# A nanobody against a Sulfobacillus isomerase

The target was 1-(5-phosphoribosyl)-5-[(5-phosphoribosylamino)methylideneamino] imidazole-4-carboxamide isomerase from Sulfobacillus.

Target sequence: MAALEVWPALDLLAGQVVRLTQGDYDRETRYADDPVALLETRLHCMPPRIHLIDLDGARRGEFTAWSVLQRLAVMGVRVEAGGGFRTMGAIDRALAHGAERVILGTRLLSDAHFAQAALRHFGASRLVASLDVRHGRAQVQGWLEEGADALDTWDTLWQVGYRLVNVTDISGDGTLRGLDEHFWQPWTKVPGNVGAGGGIASPDDLRRLESWGIPRAVVGKAWLEGQIDLKEVIPC

Starting nanobody, numbered sequentially: QVQLVESGGGLVQAEGSLRLSCLVSGDISGVIYMGWYRQAPGKQREFVARIWKDGFTLYADSVRGRFTISKDNSKKTLYLQMGSLQPEDTAVYYCRLRLDDIYWGQGTQVTVSS

In silico complex, binder last:
Amino acid sequence: MAALEVWPALDLLAGQVVRLTQGDYDRETRYADDPVALLETRLHCMPPRIHLIDLDGARRGEFTAWSVLQRLAVMGVRVEAGGGFRTMGAIDRALAHGAERVILGTRLLSDAHFAQAALRHFGASRLVASLDVRHGRAQVQGWLEEGADALDTWDTLWQVGYRLVNVTDISGDGTLRGLDEHFWQPWTKVPGNVGAGGGIASPDDLRRLESWGIPRAVVGKAWLEGQIDLKEVIPC
Amino acid sequence: QVQLVESGGGLVQAEGSLRLSCLVSGDISGVIYMGWYRQAPGKQREFVARIWKDGFTLYADSVRGRFTISKDNSKKTLYLQMGSLQPEDTAVYYCRLRLDDIYWGQGTQVTVSS
Repeated sequence: MAALEVWPALDLLAGQVVRLTQGDYDRETRYADDPVALLETRLHCMPPRIHLIDLDGARRGEFTAWSVLQRLAVMGVRVEAGGGFRTMGAIDRALAHGAERVILGTRLLSDAHFAQAALRHFGASRLVASLDVRHGRAQVQGWLEEGADALDTWDTLWQVGYRLVNVTDISGDGTLRGLDEHFWQPWTKVPGNVGAGGGIASPDDLRRLESWGIPRAVVGKAWLEGQIDLKEVIPC
Repeated sequence: QVQLVESGGGLVQAEGSLRLSCLVSGDISGVIYMGWYRQAPGKQREFVARIWKDGFTLYADSVRGRFTISKDNSKKTLYLQMGSLQPEDTAVYYCRLRLDDIYWGQGTQVTVSS
């Protein structure tokens, strides 16, 4: 079986490490003032991979967490960065700051010309489509509007040339309720490299993703609160 | 050359039933999934049901429990059994095939009267 690649999540709001329950800014839990210090304290080393989300950037449409991105990259961490990447210049800057790849959401889902241009300019290995899914539909502009069918949306992006997708089960995100098998079954059947997020609560959930052939897991609340010990699931 | 031909549409009273068929011609050995979509007047085309090559099925929330998608590989035919029909189900129903590209049928009209 192919090994599951675990990506610990750091969501930043006002520079602090947080998690939102089901994407709700009124249901915030705060974990640390400095994301790099948090990693050093918990792991006594730097993890090989980080999923970095700028929640301020996501709301404003302009990535702001440049210092954290650069600090992680200088320390040798593979970073996928998201939150507010709405322009070619912002993507270029993130890669120049050492991001391995950039996570694209709202602009990608609403602008086919942008989606094609970004792919042509940066290449498939540097771009991750982000689908936040509720009731089988990809959500746009955060999670306030429902979009097109999520599987059709990925199918379209795959045909354009996208190869990496992060799929978030919104109902499970930030909840520690465990994986929803019914939600994930269709995603085991799509082409491409799928990263699963939302509801991951234990090492058993990671083993289930691996058994289903899903190649990546994005783990937030469970590592921050200790249900998953990162030292047991990533090399450090 | 892949072609899809829908049939079985018509007028039916609320709470009635209807069975749609989609006859597929051409080489579909690489099919990923087949599905049904619908488009009501003035609305965008929407997903109804999918069936994958291995038989796994998925339904839109609005039809789950009332509609059943199935296929007969020997007859190269996709089916949609529609039960408990409501006026809101009135639409043109399209067969869709996902292969190397996406293929659509011409559609068949379903009208549910109250």

All structures and binding effects here were computed, and none was tested experimentally.

## CDR2 and its target partners

The starting nanobody was the initial template. The first swap was R to K at position 50, where the arginine formed salt bridges with target D149 and D152 and rested against L151. This variant was predicted to bind far more weakly than the template. It could not be placed reliably, which suggested that positive charge alone could not replace arginine's reach and broad guanidinium group.

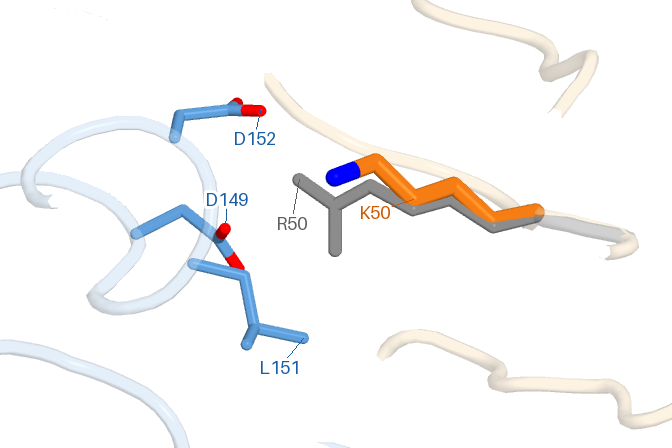
R to K at position 50, overlaid on the template's pose near target D149, L151 and D152, with the old side chain gray, the new one orange and target residues blue. In every panel, a dashed line is a polar contact in that particular model; the text goes by what most predictions agree on, which may be fewer bonds.

Next came F to I at position 56, whose ring lay against target Q185, P186 and K189. The prediction placed it far below the template. Its pose was uncertain; a smaller, branched side chain probably could not cover this helical surface.

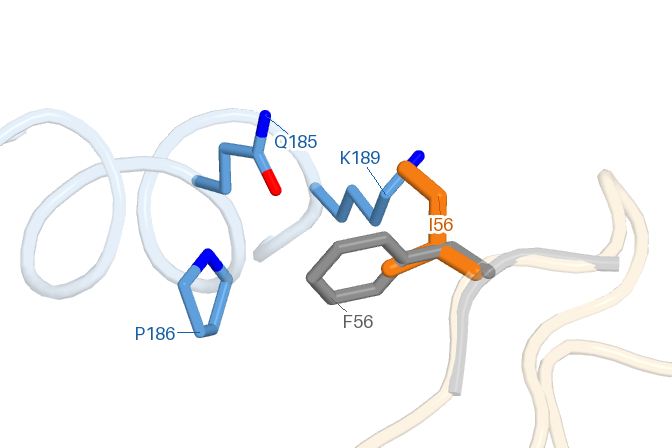
F to I at position 56, overlaid on the template's pose near target Q185, P186 and K189.

The same ring was exchanged in F to N at position 56. The modeled complex was likely much looser than the template's. No dependable pose emerged, perhaps because a short polar amide offered little surface to the target's proline.

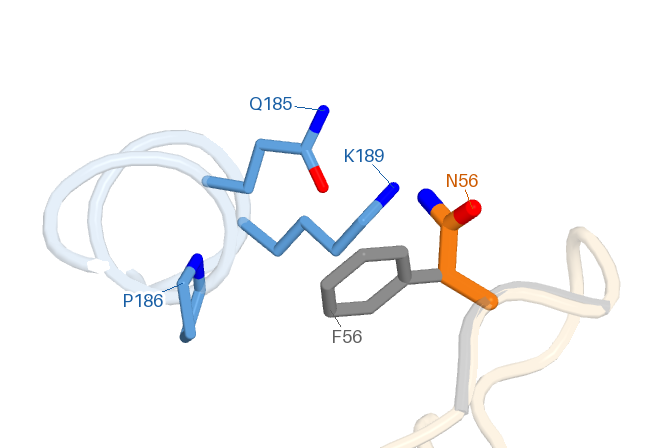
F to N at position 56, superposed on the template's pose beside target Q185, P186 and K189.

D to N at position 54 replaced an aspartate that formed a salt bridge with target K189. This variant was computed to be a much weaker binder. Its placement was unresolved, but since asparagine keeps roughly the same shape, the missing charge was the likely cause.

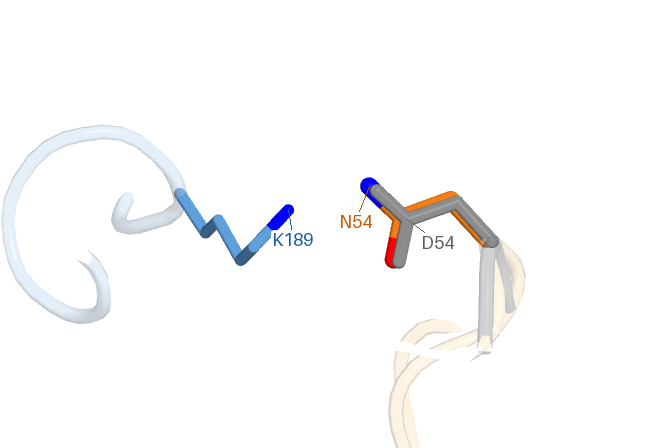
D to N at position 54, overlaid on the template's pose near target K189.

## CDR1 and CDR3 beside target D155

In CDR1, Y to F at position 33 changed a tyrosine that was hydrogen-bonded to target D155. Modeling put it well below the template. There was no trustworthy pose. Only the hydroxyl had gone, so that hydrogen bond probably mattered.

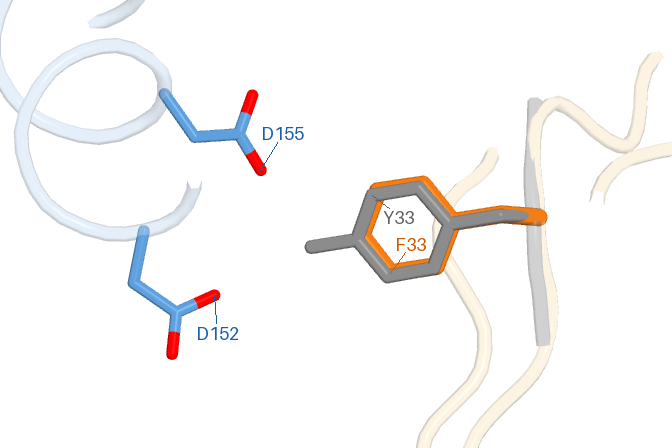
Y to F at position 33, overlaid on the template's pose near target D152 and D155.

In CDR3, I to K at position 102 replaced a residue that only grazed target D155. Its complex was predicted to be far looser, and the binder's position was uncertain. The slight original contact did not explain this, though another positive charge near binder R96 and R98 may have been unfavorable.

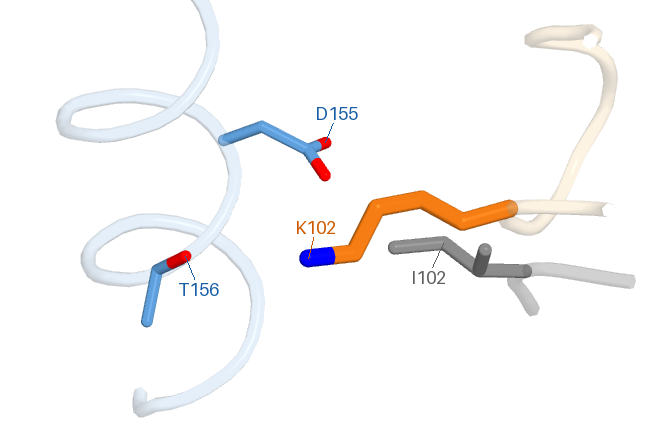
I to K at position 102, with target D155 and T156.

## Around target P186

L to T at position 58 altered a CDR2 leucine that leaned on target P186. This variant was predicted to bind far more strongly and became the template. T58 hardly reached P186, but binder I32 now met target P191, binder W52 met target V190, and binder D101 hydrogen-bonded to target Q159. The smaller side chain may have let the nanobody settle differently, since its own contacts did not explain the gain.

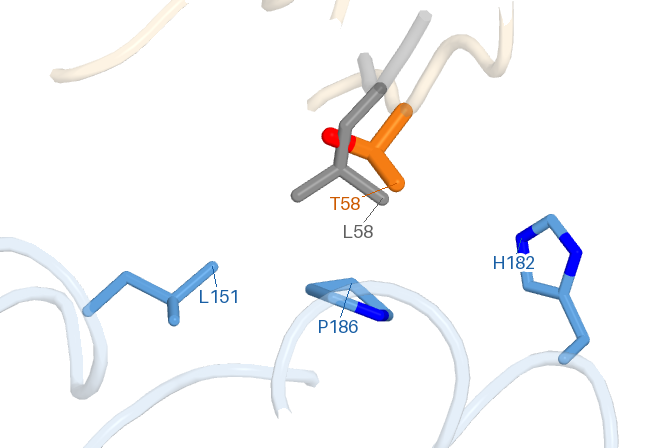
L to T at position 58, with target L151, H182 and P186.

F to V at position 56 followed, with the ring now touching target H182 as well as Q185, P186 and K189. The calculation placed it far below the new template. No reliable pose was found; like isoleucine, valine probably covered too little of the helix.

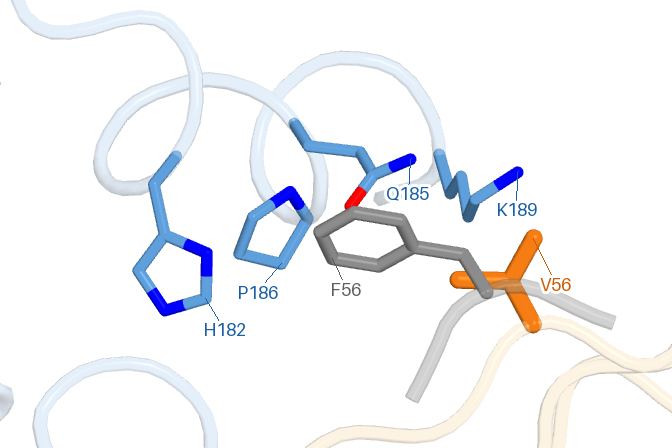
F to V at position 56, with target H182, Q185, P186 and K189.

## The target's acidic patch

R to I at position 98 replaced a CDR3 arginine that lay against target D155 and formed a salt bridge with it. The complex was expected to be much looser than the template's. The pose was unsettled, plausibly because a hydrocarbon could not pair with the carboxylate.

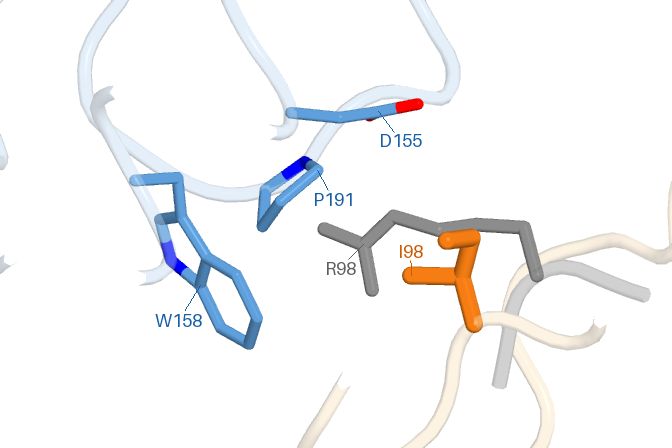
R to I at position 98, with target D155, W158 and P191.

R to N at position 50 revisited the arginine that engaged target D149, L151 and D152. This variant was a far weaker binder in the prediction. The nanobody adopted a different pose, with N50 just brushing target E225 and G226. Together with the lysine result, this suggested that the original site needed arginine's shape as well as its charge.

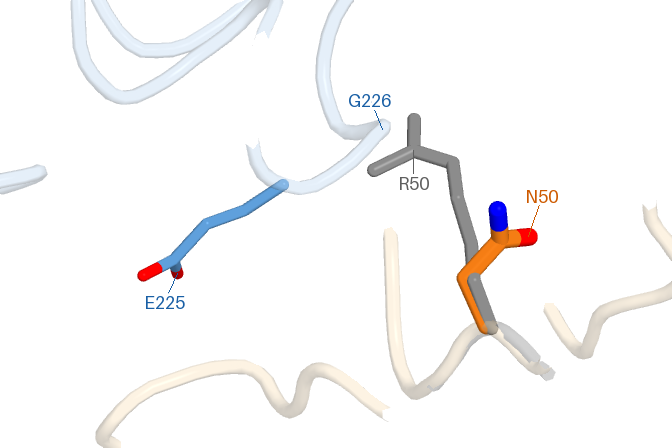
R to N at position 50, with the template overlaid on the variant's pose near target E225 and G226.

## The CDR2 aromatics

F to W at position 56 enlarged the ring that covered target H182, Q185, P186 and K189. The prediction put it about level with the template, which was retained. W56 kept all those partners except P186, so a larger flat ring apparently served equally well.

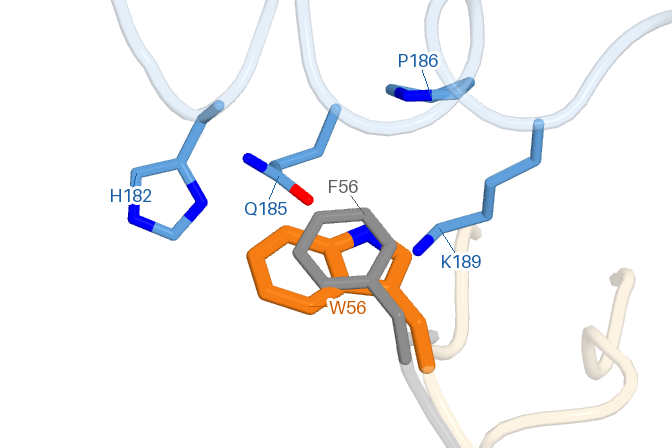
F to W at position 56, with target H182, Q185, P186 and K189.

W to F at position 52 trimmed a ring that contacted target L151, P186, K189 and V190. The modeled complex was likely tighter, and this variant, still carrying T58, became the template. F52 kept only P186 and K189, while binder I32 reached target V190 and binder D54 nestled against its salt-bridge partner, target K189. The smaller ring may have made room for its neighbors.

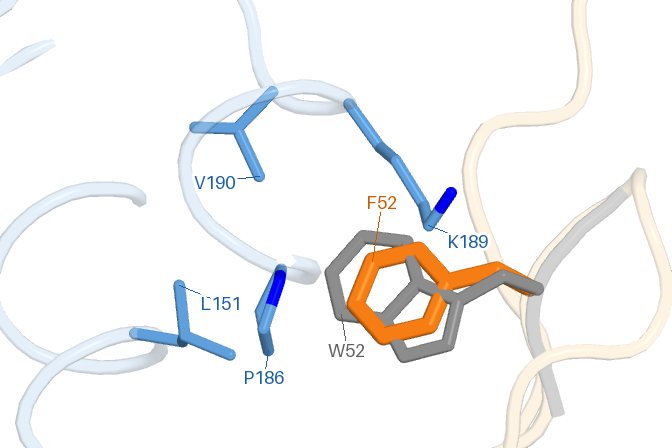
W to F at position 52, with target L151, P186, K189 and V190.

F to L at position 56 again replaced the ring on target H182, Q185, P186 and K189. This variant was predicted to bind more weakly than the template. L56 held all but H182; binder I32 lost target V190, and binder Y33 gained a hydrogen bond to target D152. Leucine, which branches farther from the backbone than isoleucine or valine, perhaps imitated the ring only partly.

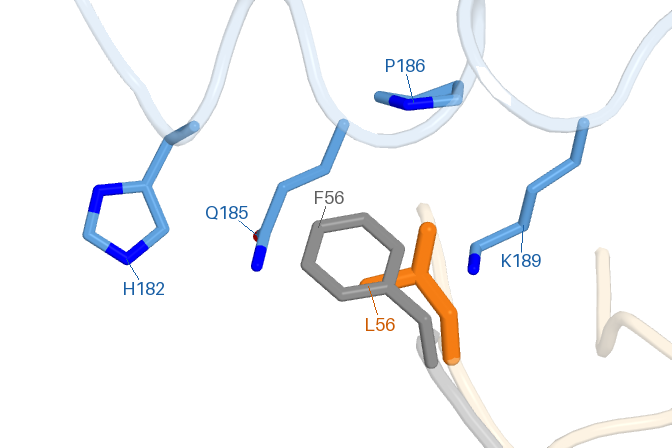
F to L at position 56, with target H182, Q185, P186 and K189.

F to Y at position 56 added a hydroxyl to that same ring. Modeling placed it roughly level with the template, which stayed unchanged. As with leucine, target H182 was lost and binder Y33 bonded to target D152. Losing H182 was therefore unlikely to explain leucine's result alone; an aromatic ring seemed to be what counted.

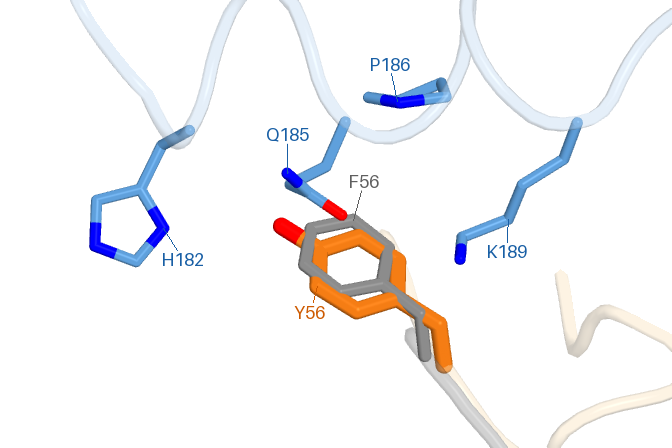
F to Y at position 56, with target H182, Q185, P186 and K189.

## CDR1, CDR3 and the target's aspartates

I to R at position 32 replaced a CDR1 isoleucine resting on target V190 and P191. The complex was predicted to be far looser than the template's. R32 kept P191 and formed a salt bridge with target D155, but binder Y33 and R96 lost their bonds to D155, and binder F56 left target H182. New contacts also appeared, from binder Y33, T58 and R64 to target D152, P186 and H182, respectively. The arginine probably competed for an aspartate that was already well paired.

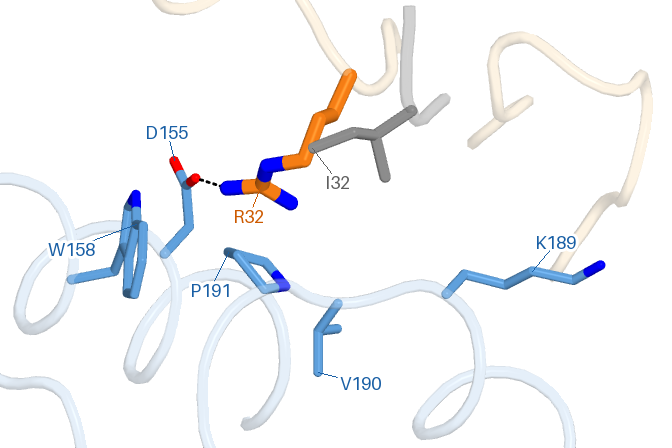
I to R at position 32, with target D155, W158, K189, V190 and P191.

R to K at position 96 changed a CDR3 residue that formed salt bridges with target D152 and D155. This variant was computed to be a stronger binder and became the template. K96 kept those bridges, and binder I102 now sat against target D155. The slimmer lysine may have fitted this crowded spot more comfortably.

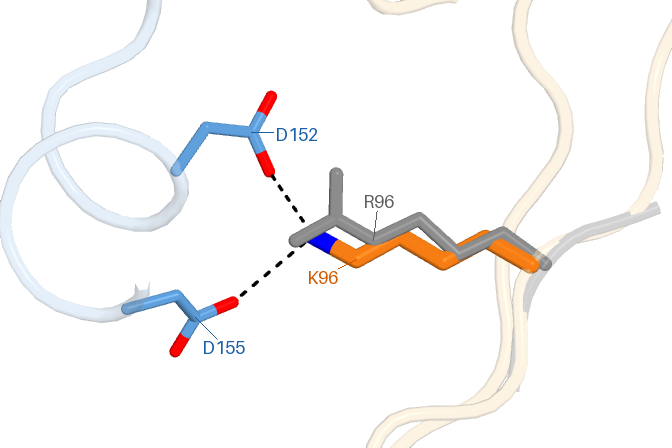
R to K at position 96, with target D152 and D155.

## What the target wants

The best design combined L to T at position 58, W to F at position 52 and R to K at position 96. It had a confidently modeled interface and was predicted to bind far better than the starting nanobody.

Final sequence: QVQLVESGGGLVQAEGSLRLSCLVSGDISGVIYMGWYRQAPGKQREFVARIFKDGFTTYADSVRGRFTISKDNSKKTLYLQMGSLQPEDTAVYYCKLRLDDIYWGQGTQVTVSS

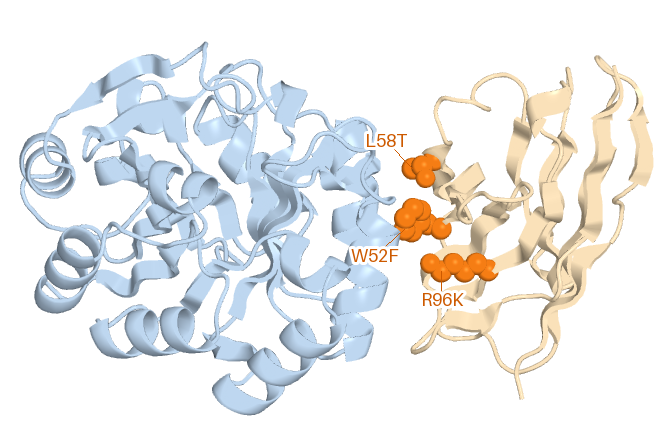
The final complex, with the target pale blue, the binder pale orange and side chains that differ from the start as orange spheres.

At target D149, D152 and D155, the predictions favored arginine at binder positions 50 and 98, lysine at 96, and the tyrosine hydroxyl at 33. Framework Y37 and F47 also contacted this patch but were never varied.

Along the target surface from H182 to P191, they favored an aromatic ring at binder position 56, the more compact phenylalanine at 52, threonine over leucine at 58, a negative charge at 54 to meet target K189, and isoleucine at 32.

They argued against nonaromatic residues at binder position 56, neutralizing 54 or 98, and replacing arginine at 50 even with lysine. Despite the target's acidic patch, they also disfavored extra positive charge at binder positions 32 and 102.